Designing a nanobody against a putative sigma-54 modulation protein

The target is a putative sigma-54 modulation protein from Chryseolinea, possibly a single domain of it. The site lies mainly on its beta strands, with neighbouring loops and a helix at the edges.

Target sequence: MKVTIQTPGFTGRPDLLKFTEEHIQKLHHLSDRLMEGQVVLSLEKSDENKNKVCEARIVVPGYDLFASKTAASFEEAVVNTCEALRKQIAAWKETTGASFPR

Starting nanobody: QVQLQESGGGLVQAGGSLRLSCAVSGSIGKIRYMDWYRQAPGKQRELVASLHIRGFTNYADSVKGRFTITRDNAKNTVYLQMNSLKPEDTAVYYCHAIVSLNPGGTKYTSYWGQGTQVTVSS

Modelled complex:
């Protein structure tokens, strides 16, 4: 699966970027129909303690799945975002598996 | 309650250019992405270009270097500049938006335009 990661406003450490890509790529094991992941890691100005934001978009045939989570660390935000996306992927697969294409 | 209205499609010879426009209107929350999708006959819709609210762009490999997505915030309009057009670019092109519905960004929805036909003749 193609994965892009943007880090506006800070320099993403190589280990953070690797952690993020690995977690997003694990979603691809749930379905080979996941085409692309677009991730934005950013800092939110309004909360000193929980200001690390992960926003992720997963492109599937015909539309997309989207989740965003804020946490005290980027790693936690990534994990929480992936958990939300796993639920959306499961629901999407259920709909696709229960109906014909269209 | 967001409406997306595409314009600028038409017939063009191979090697030519077109500029598509997408006017955004209605009550909107925070837009996270503005996109162009396309659908050729007998194929599934594919993401062609995406523009994140922070300015990041992504393109399908088949259009990189030929297509450019841009935004005019004053007009609430997104553009797709299509250069060096090929017959395989023939498709209905759709404007698409991902919109956050709450301040925490945990609720979102998608909006689609009606589509505009682009036909590239050889």

All structures and changes in binding here are computed, not measured. Numbering runs sequentially along each chain rather than by an antibody scheme. Mutations are always in the binder, and each variant is built on and compared with the reference, the best design so far.

1. Which way does predicted binding move with asparagine in place of Ser110? Neither way, so the reference stays. In CDR3, serine only grazes the target's Asp64. Asparagine hydrogen-bonds to that residue's backbone and rests against the target's Tyr63, yet these contacts bring no clear gain.

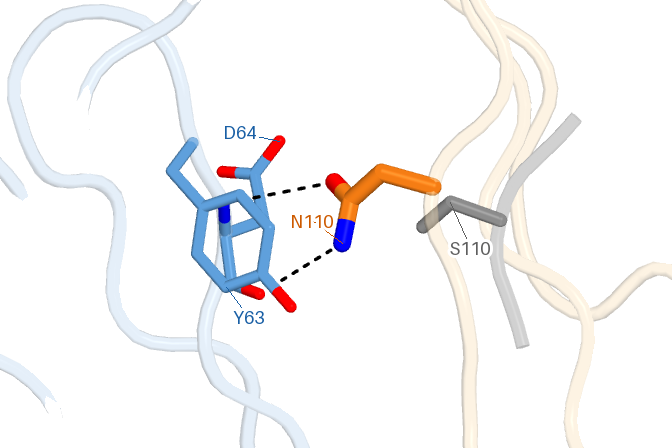
Asparagine in place of Ser110 near the target's Tyr63 and Asp64, with old side chains gray, new ones orange and target residues blue. Only one of the repeated predictions is pictured each time, with dashes for its possible hydrogen bonds; the discussion ignores those that don't recur across predictions.

2. Is the predicted effect of asparagine in place of Arg54, leucine in place of Phe56 and glutamine in place of His96 positive, negative or null? Negative. Both CDR2 positions loosen from the target's Pro8, and position 56 also leaves its Val40. That lost packing may outweigh Gln96's new hydrogen bond to the target's Asp64.

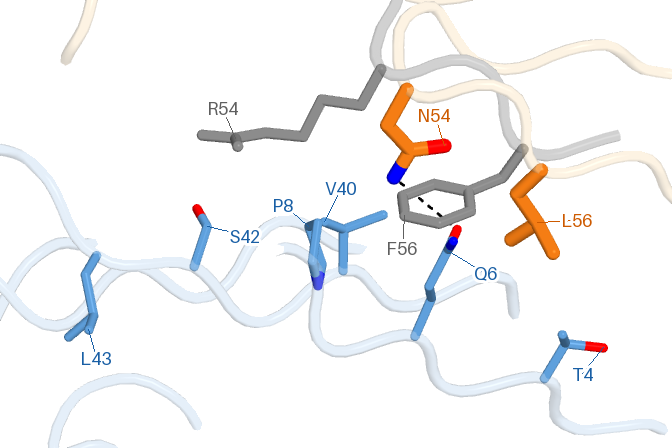
Leu56 and Asn54 with the target's Gln6, Pro8 and Val40.

3. Is the variant with arginine in place of Thr57 expected to bind worse? No, about equally. Neither side chain at this CDR2 position keeps contact with the target, so the added charge has no apparent partner.

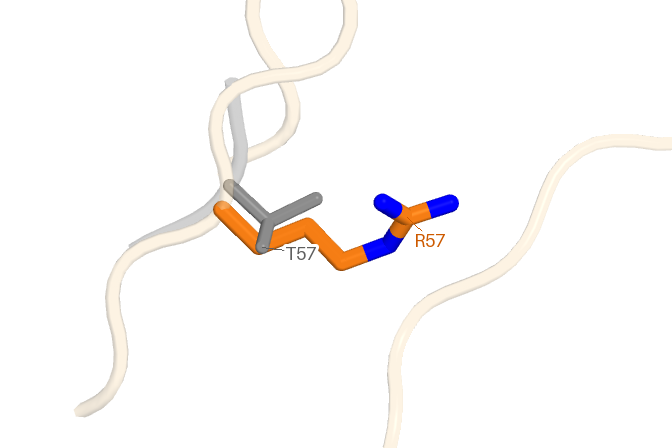
Arginine in place of the binder's Thr57, with no target residue close enough to draw.

4. How does modelled recognition respond to arginine in place of Thr57 together with asparagine in place of Ser110? It looks essentially the same. The arginine again finds no partner, and Asn110 now only brushes the target's Asp64. Neither mutation is kept.

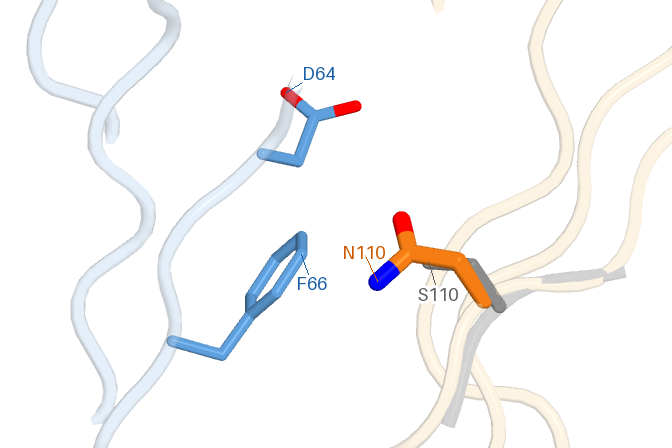
Asparagine in place of Ser110 near the target's Asp64 and Phe66.

5. Can I order glutamate in place of Thr106 and phenylalanine in place of Tyr108 without losing binding? Yes, it is predicted to hold steady, and the reference stays. In CDR3, Glu106 newly reaches the target's Lys69. Phe108 lacks the hydroxyl and loses the hydrogen bond to the target's Gln88, but its ring covers the target's Phe66, Ala67 and Ser68, perhaps compensating.

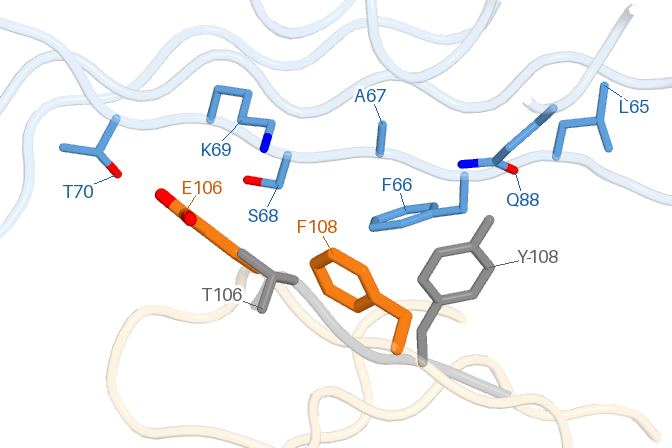
Phe108 and Glu106 with the target's Phe66, Ser68, Lys69 and Gln88.

6. Which way does predicted binding move with leucine in place of both Phe56 and Ser100, plus asparagine in place of Ser110? Upward, making this the new reference. Leu56 retains the old ring's contacts with the target's Gln6, Pro8 and Val40, and Asn110 again engages its Tyr63 and Asp64. Leu100, in CDR3, lays a nonpolar side chain on the target's Phe66, where serine made no lasting contact. That is a plausible source of the gain, though it is never tested alone.

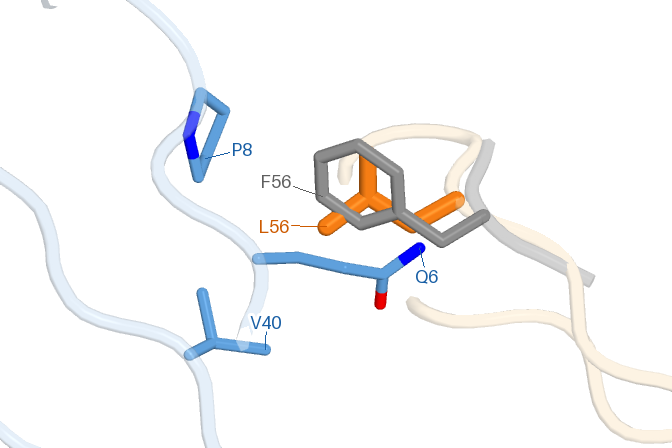
Leucine in place of Phe56 beside the target's Gln6, Pro8 and Val40.

7. What is the predicted effect on affinity of glutamine in place of Leu56, histidine in place of Asn58 and tryptophan in place of Tyr59? Strongly negative. Gln56 hydrogen-bonds to the target's Gln6 but leaves its Val40, while position 58 switches its hydrogen bond from the target's Gln6 to Glu36. Trp59, like tyrosine, hardly meets the target. A polar side chain at 56 may suit the nonpolar patch poorly.

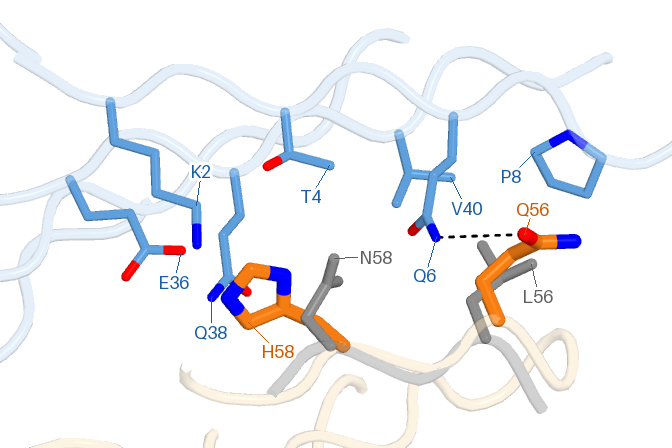
His58 and Gln56 with the target's Gln6, Pro8, Glu36, Gln38 and Val40.

8. Is binding expected to be worse with serine in place of Arg32, proline in place of Arg54 and glutamate in place of His96? Yes, much worse. In CDR1, position 32 loses its salt bridge to the target's Glu55 and its packing on Phe66, and Pro54 loses contact altogether. Glu96 pairs with the target's Arg57 but sits near its negative Asp64. Any of these could contribute.

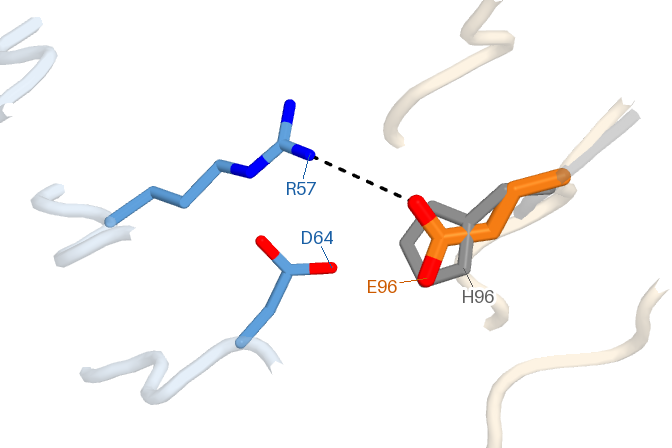
Glutamate in place of His96 near the target's Arg57 and Asp64.

9. How does lysine in place of Thr57 affect modelled recognition? It looks essentially unchanged, and the reference stays. Both residues merely skim the target's Gln6, again suggesting that this side chain matters little.

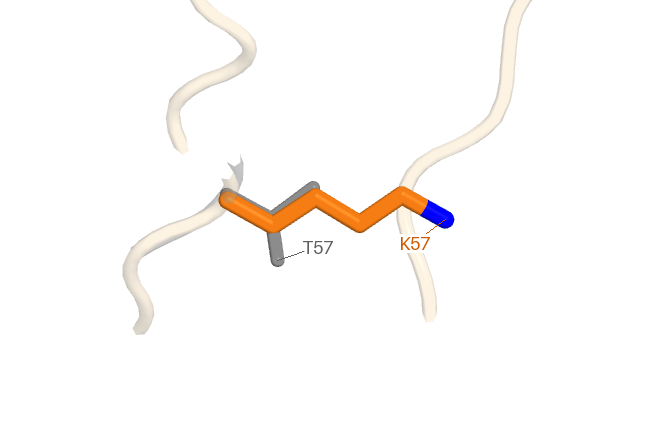
Lysine in place of the binder's Thr57, with no target residue close enough to draw.

10. Can I order glycine in place of Ile53 without losing binding? Yes, it is predicted to improve, and this becomes the reference. Neither residue holds a target contact, and the small shifts elsewhere do not explain the gain. Glycine may let CDR2 adopt a more comfortable backbone shape.

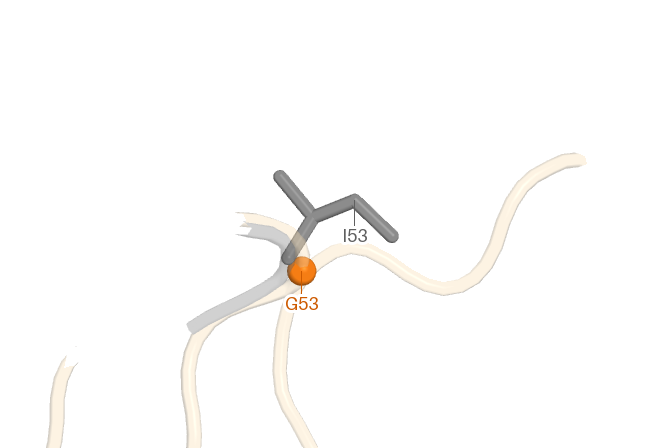
Glycine in place of Ile53, with no target residue close enough to draw.

11. Which way does predicted binding move with leucine in place of both Arg32 and Tyr33, plus isoleucine in place of Tyr59? Sharply downward. Both leucines still meet the target's Phe66, but the salt bridge to its Glu55 disappears, as does position 59's backbone hydrogen bond to its Lys2. Nonpolar contact seems a poor substitute for the charge pair, though the mutations cannot be separated.

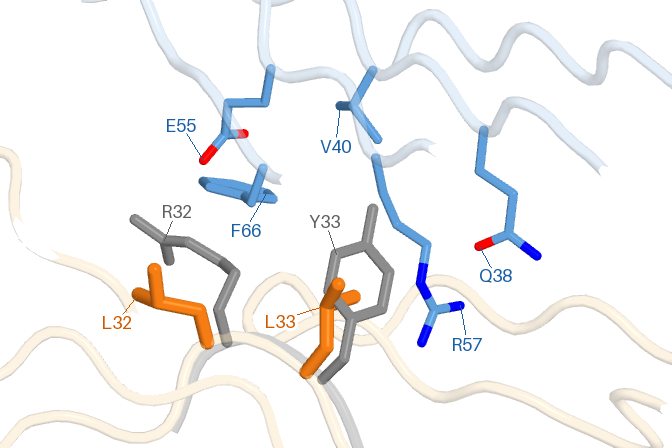
Leu32 and Leu33 with the target's Glu55, Arg57 and Phe66.

12. Is the predicted effect of leucine in place of Tyr33 and isoleucine in place of Tyr108 positive, negative or null? Strongly negative. Leu33 keeps tyrosine's partners, the target's Arg57 and Phe66. Tyr108 spans the target's Tyr63, Leu65, Phe66 and Gln88, hydrogen-bonding to Gln88 and the Phe66 backbone, whereas isoleucine reaches only Phe66. Losing the broad ring probably hurts, although Leu33 may share the blame.

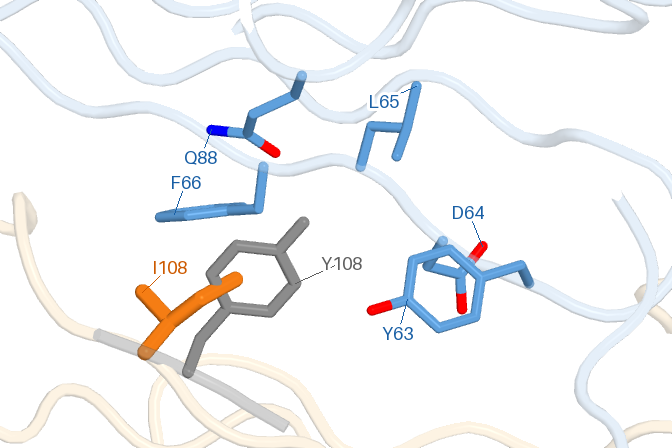
Isoleucine in place of Tyr108 with the target's Tyr63, Leu65, Phe66 and Gln88.

13. Is binding expected to be worse with threonine in place of Tyr33, tyrosine in place of Ile98 and leucine in place of Gly105? Yes, far worse. Thr33 hydrogen-bonds to the target's Arg57 but leaves its Phe66. In CDR3, Tyr98 reaches that Phe66 and hydrogen-bonds to the target's Asp64, while Leu105 adds little. The whole binder shifts, suggesting that the redistributed bulk fits badly.

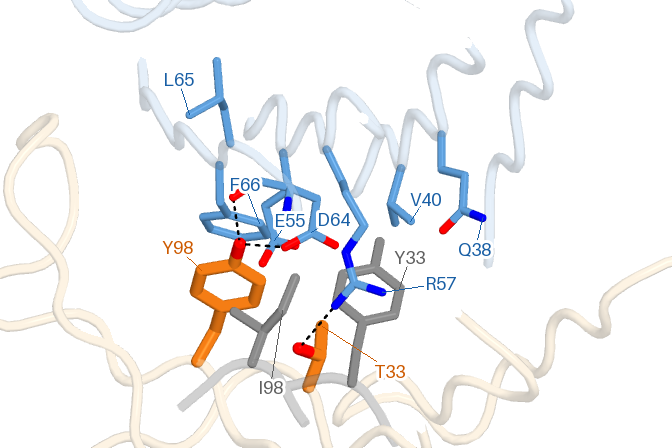
Tyr98 and Thr33 with the target's Arg57, Asp64 and Phe66.

14. What happens to modelled recognition with glutamine in place of Asp35 and lysine in place of Asn110? It suffers greatly. In CDR1, Gln35 removes a like charge near the target's Asp64, but reduces the salt bridge with its Arg57 to a hydrogen bond. Lys110 pairs with that Asp64 while leaving the target's Tyr63. The new charge pair apparently cannot offset the losses.

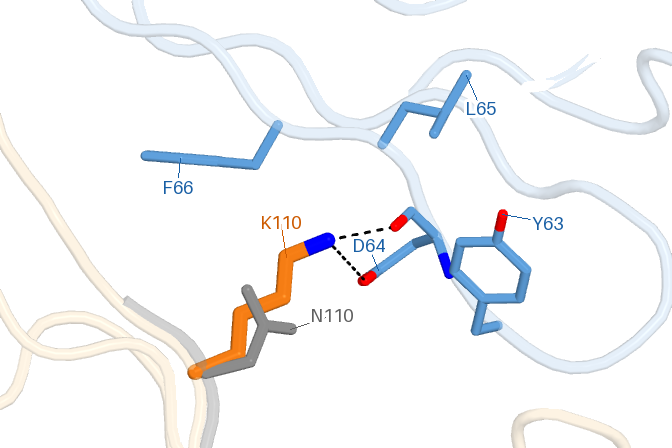
Lysine in place of Asn110 near the target's Tyr63 and Asp64, with the old binder laid onto the new pose.

15. Can I order phenylalanine in place of both Tyr33 and Ile98 without losing binding? No, it is predicted to drop. Phe33 keeps the same packing partners, and Phe98 trades the target's Arg57 for its Phe66. The binder's Tyr37 and His96 lose their contacts with the target's Asp64, so a ring at 98 may crowd its neighbours. The missing hydroxyl at 33 could also matter.

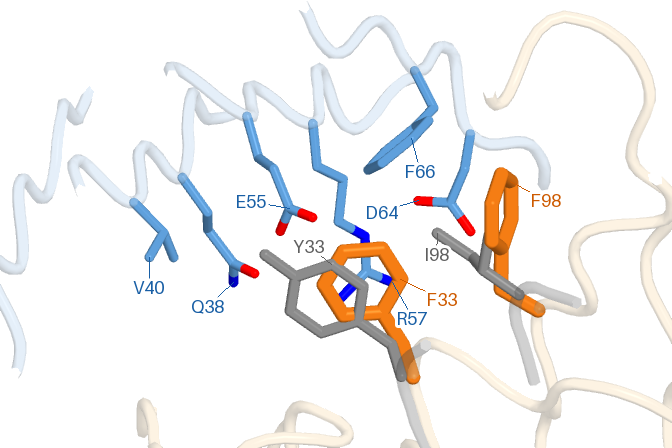
Phe33 and Phe98 with the target's Arg57, Asp64 and Phe66.

16. Which way does predicted binding move with leucine in place of Ile98 and aspartate in place of Thr109? Upward, and both mutations enter the reference. Leu98 lies against the target's Asp64 and Phe66, where isoleucine met its Arg57 and Asp64. Asp109, like threonine, only grazes the target's Tyr63. Leucine may reach Phe66 without a ring's bulk, but its share of the gain is not isolated.

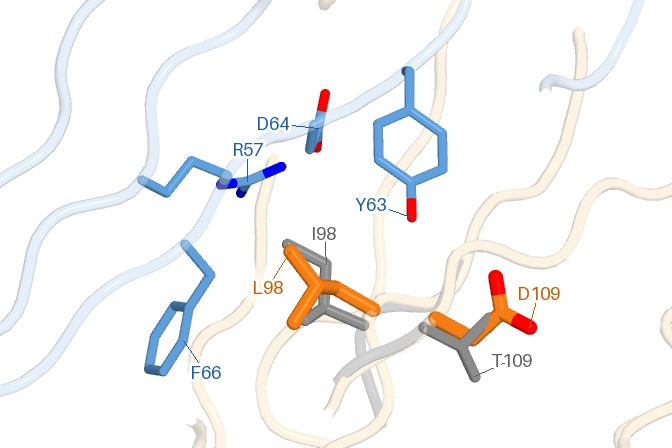
Leu98 and Asp109 with the target's Arg57, Tyr63, Asp64 and Phe66.

17. What is the predicted effect on affinity of glycine in place of Leu98 and aspartate in place of Asn110? Strongly negative. Glycine gives up the packing on the target's Asp64 and Phe66. Asp110 keeps the backbone hydrogen bond to that Asp64 but brings a like charge beside it. Both the gap and the repulsion could contribute.

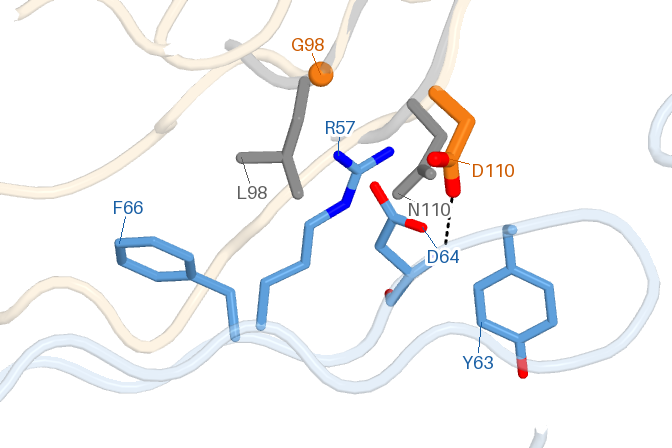
Asp110 and Gly98 with the target's Tyr63, Asp64 and Phe66.

The best design is variant 16, which carries Gly53, Leu56, Leu98, Leu100, Asp109 and Asn110. Its modelled interface is confident, and it is predicted to bind far better than the starting nanobody.

Final sequence: QVQLQESGGGLVQAGGSLRLSCAVSGSIGKIRYMDWYRQAPGKQRELVASLHGRGLTNYADSVKGRFTITRDNAKNTVYLQMNSLKPEDTAVYYCHALVLLNPGGTKYDNYWGQGTQVTVSS

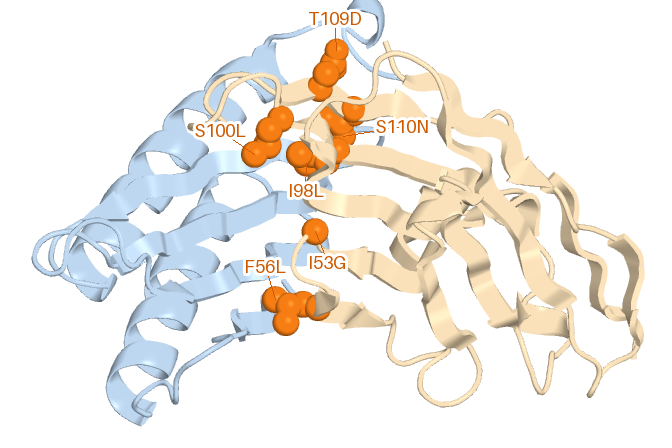
The final complex, with the target pale blue, the binder pale orange and side chains that differ from the start as orange spheres.

The predictions favor a binder that surrounds the target's Phe66 with nonpolar surface: leucines at 98 and 100, tyrosine at 33 and an aromatic ring at 108. They also favor complementary charges, with the binder's Arg32 facing the target's Glu55 and its Asp35 facing the target's Arg57. Neutral Asn110 suits the target's Tyr63 and Asp64 backbone. In CDR2, the favored choices are a nonpolar residue at 56 over the target's Pro8 and Val40, asparagine at 58 beside its Gln6, and glycine at 53, while position 57 tolerates long basic side chains.

The predictions discourage breaking either salt bridge, replacing Tyr33, removing the ring at 108, putting a ring or glycine at 98, and adding charge at 96 or 110. These warnings all come from combined mutations, so each is less certain than the outcome of the variant behind it.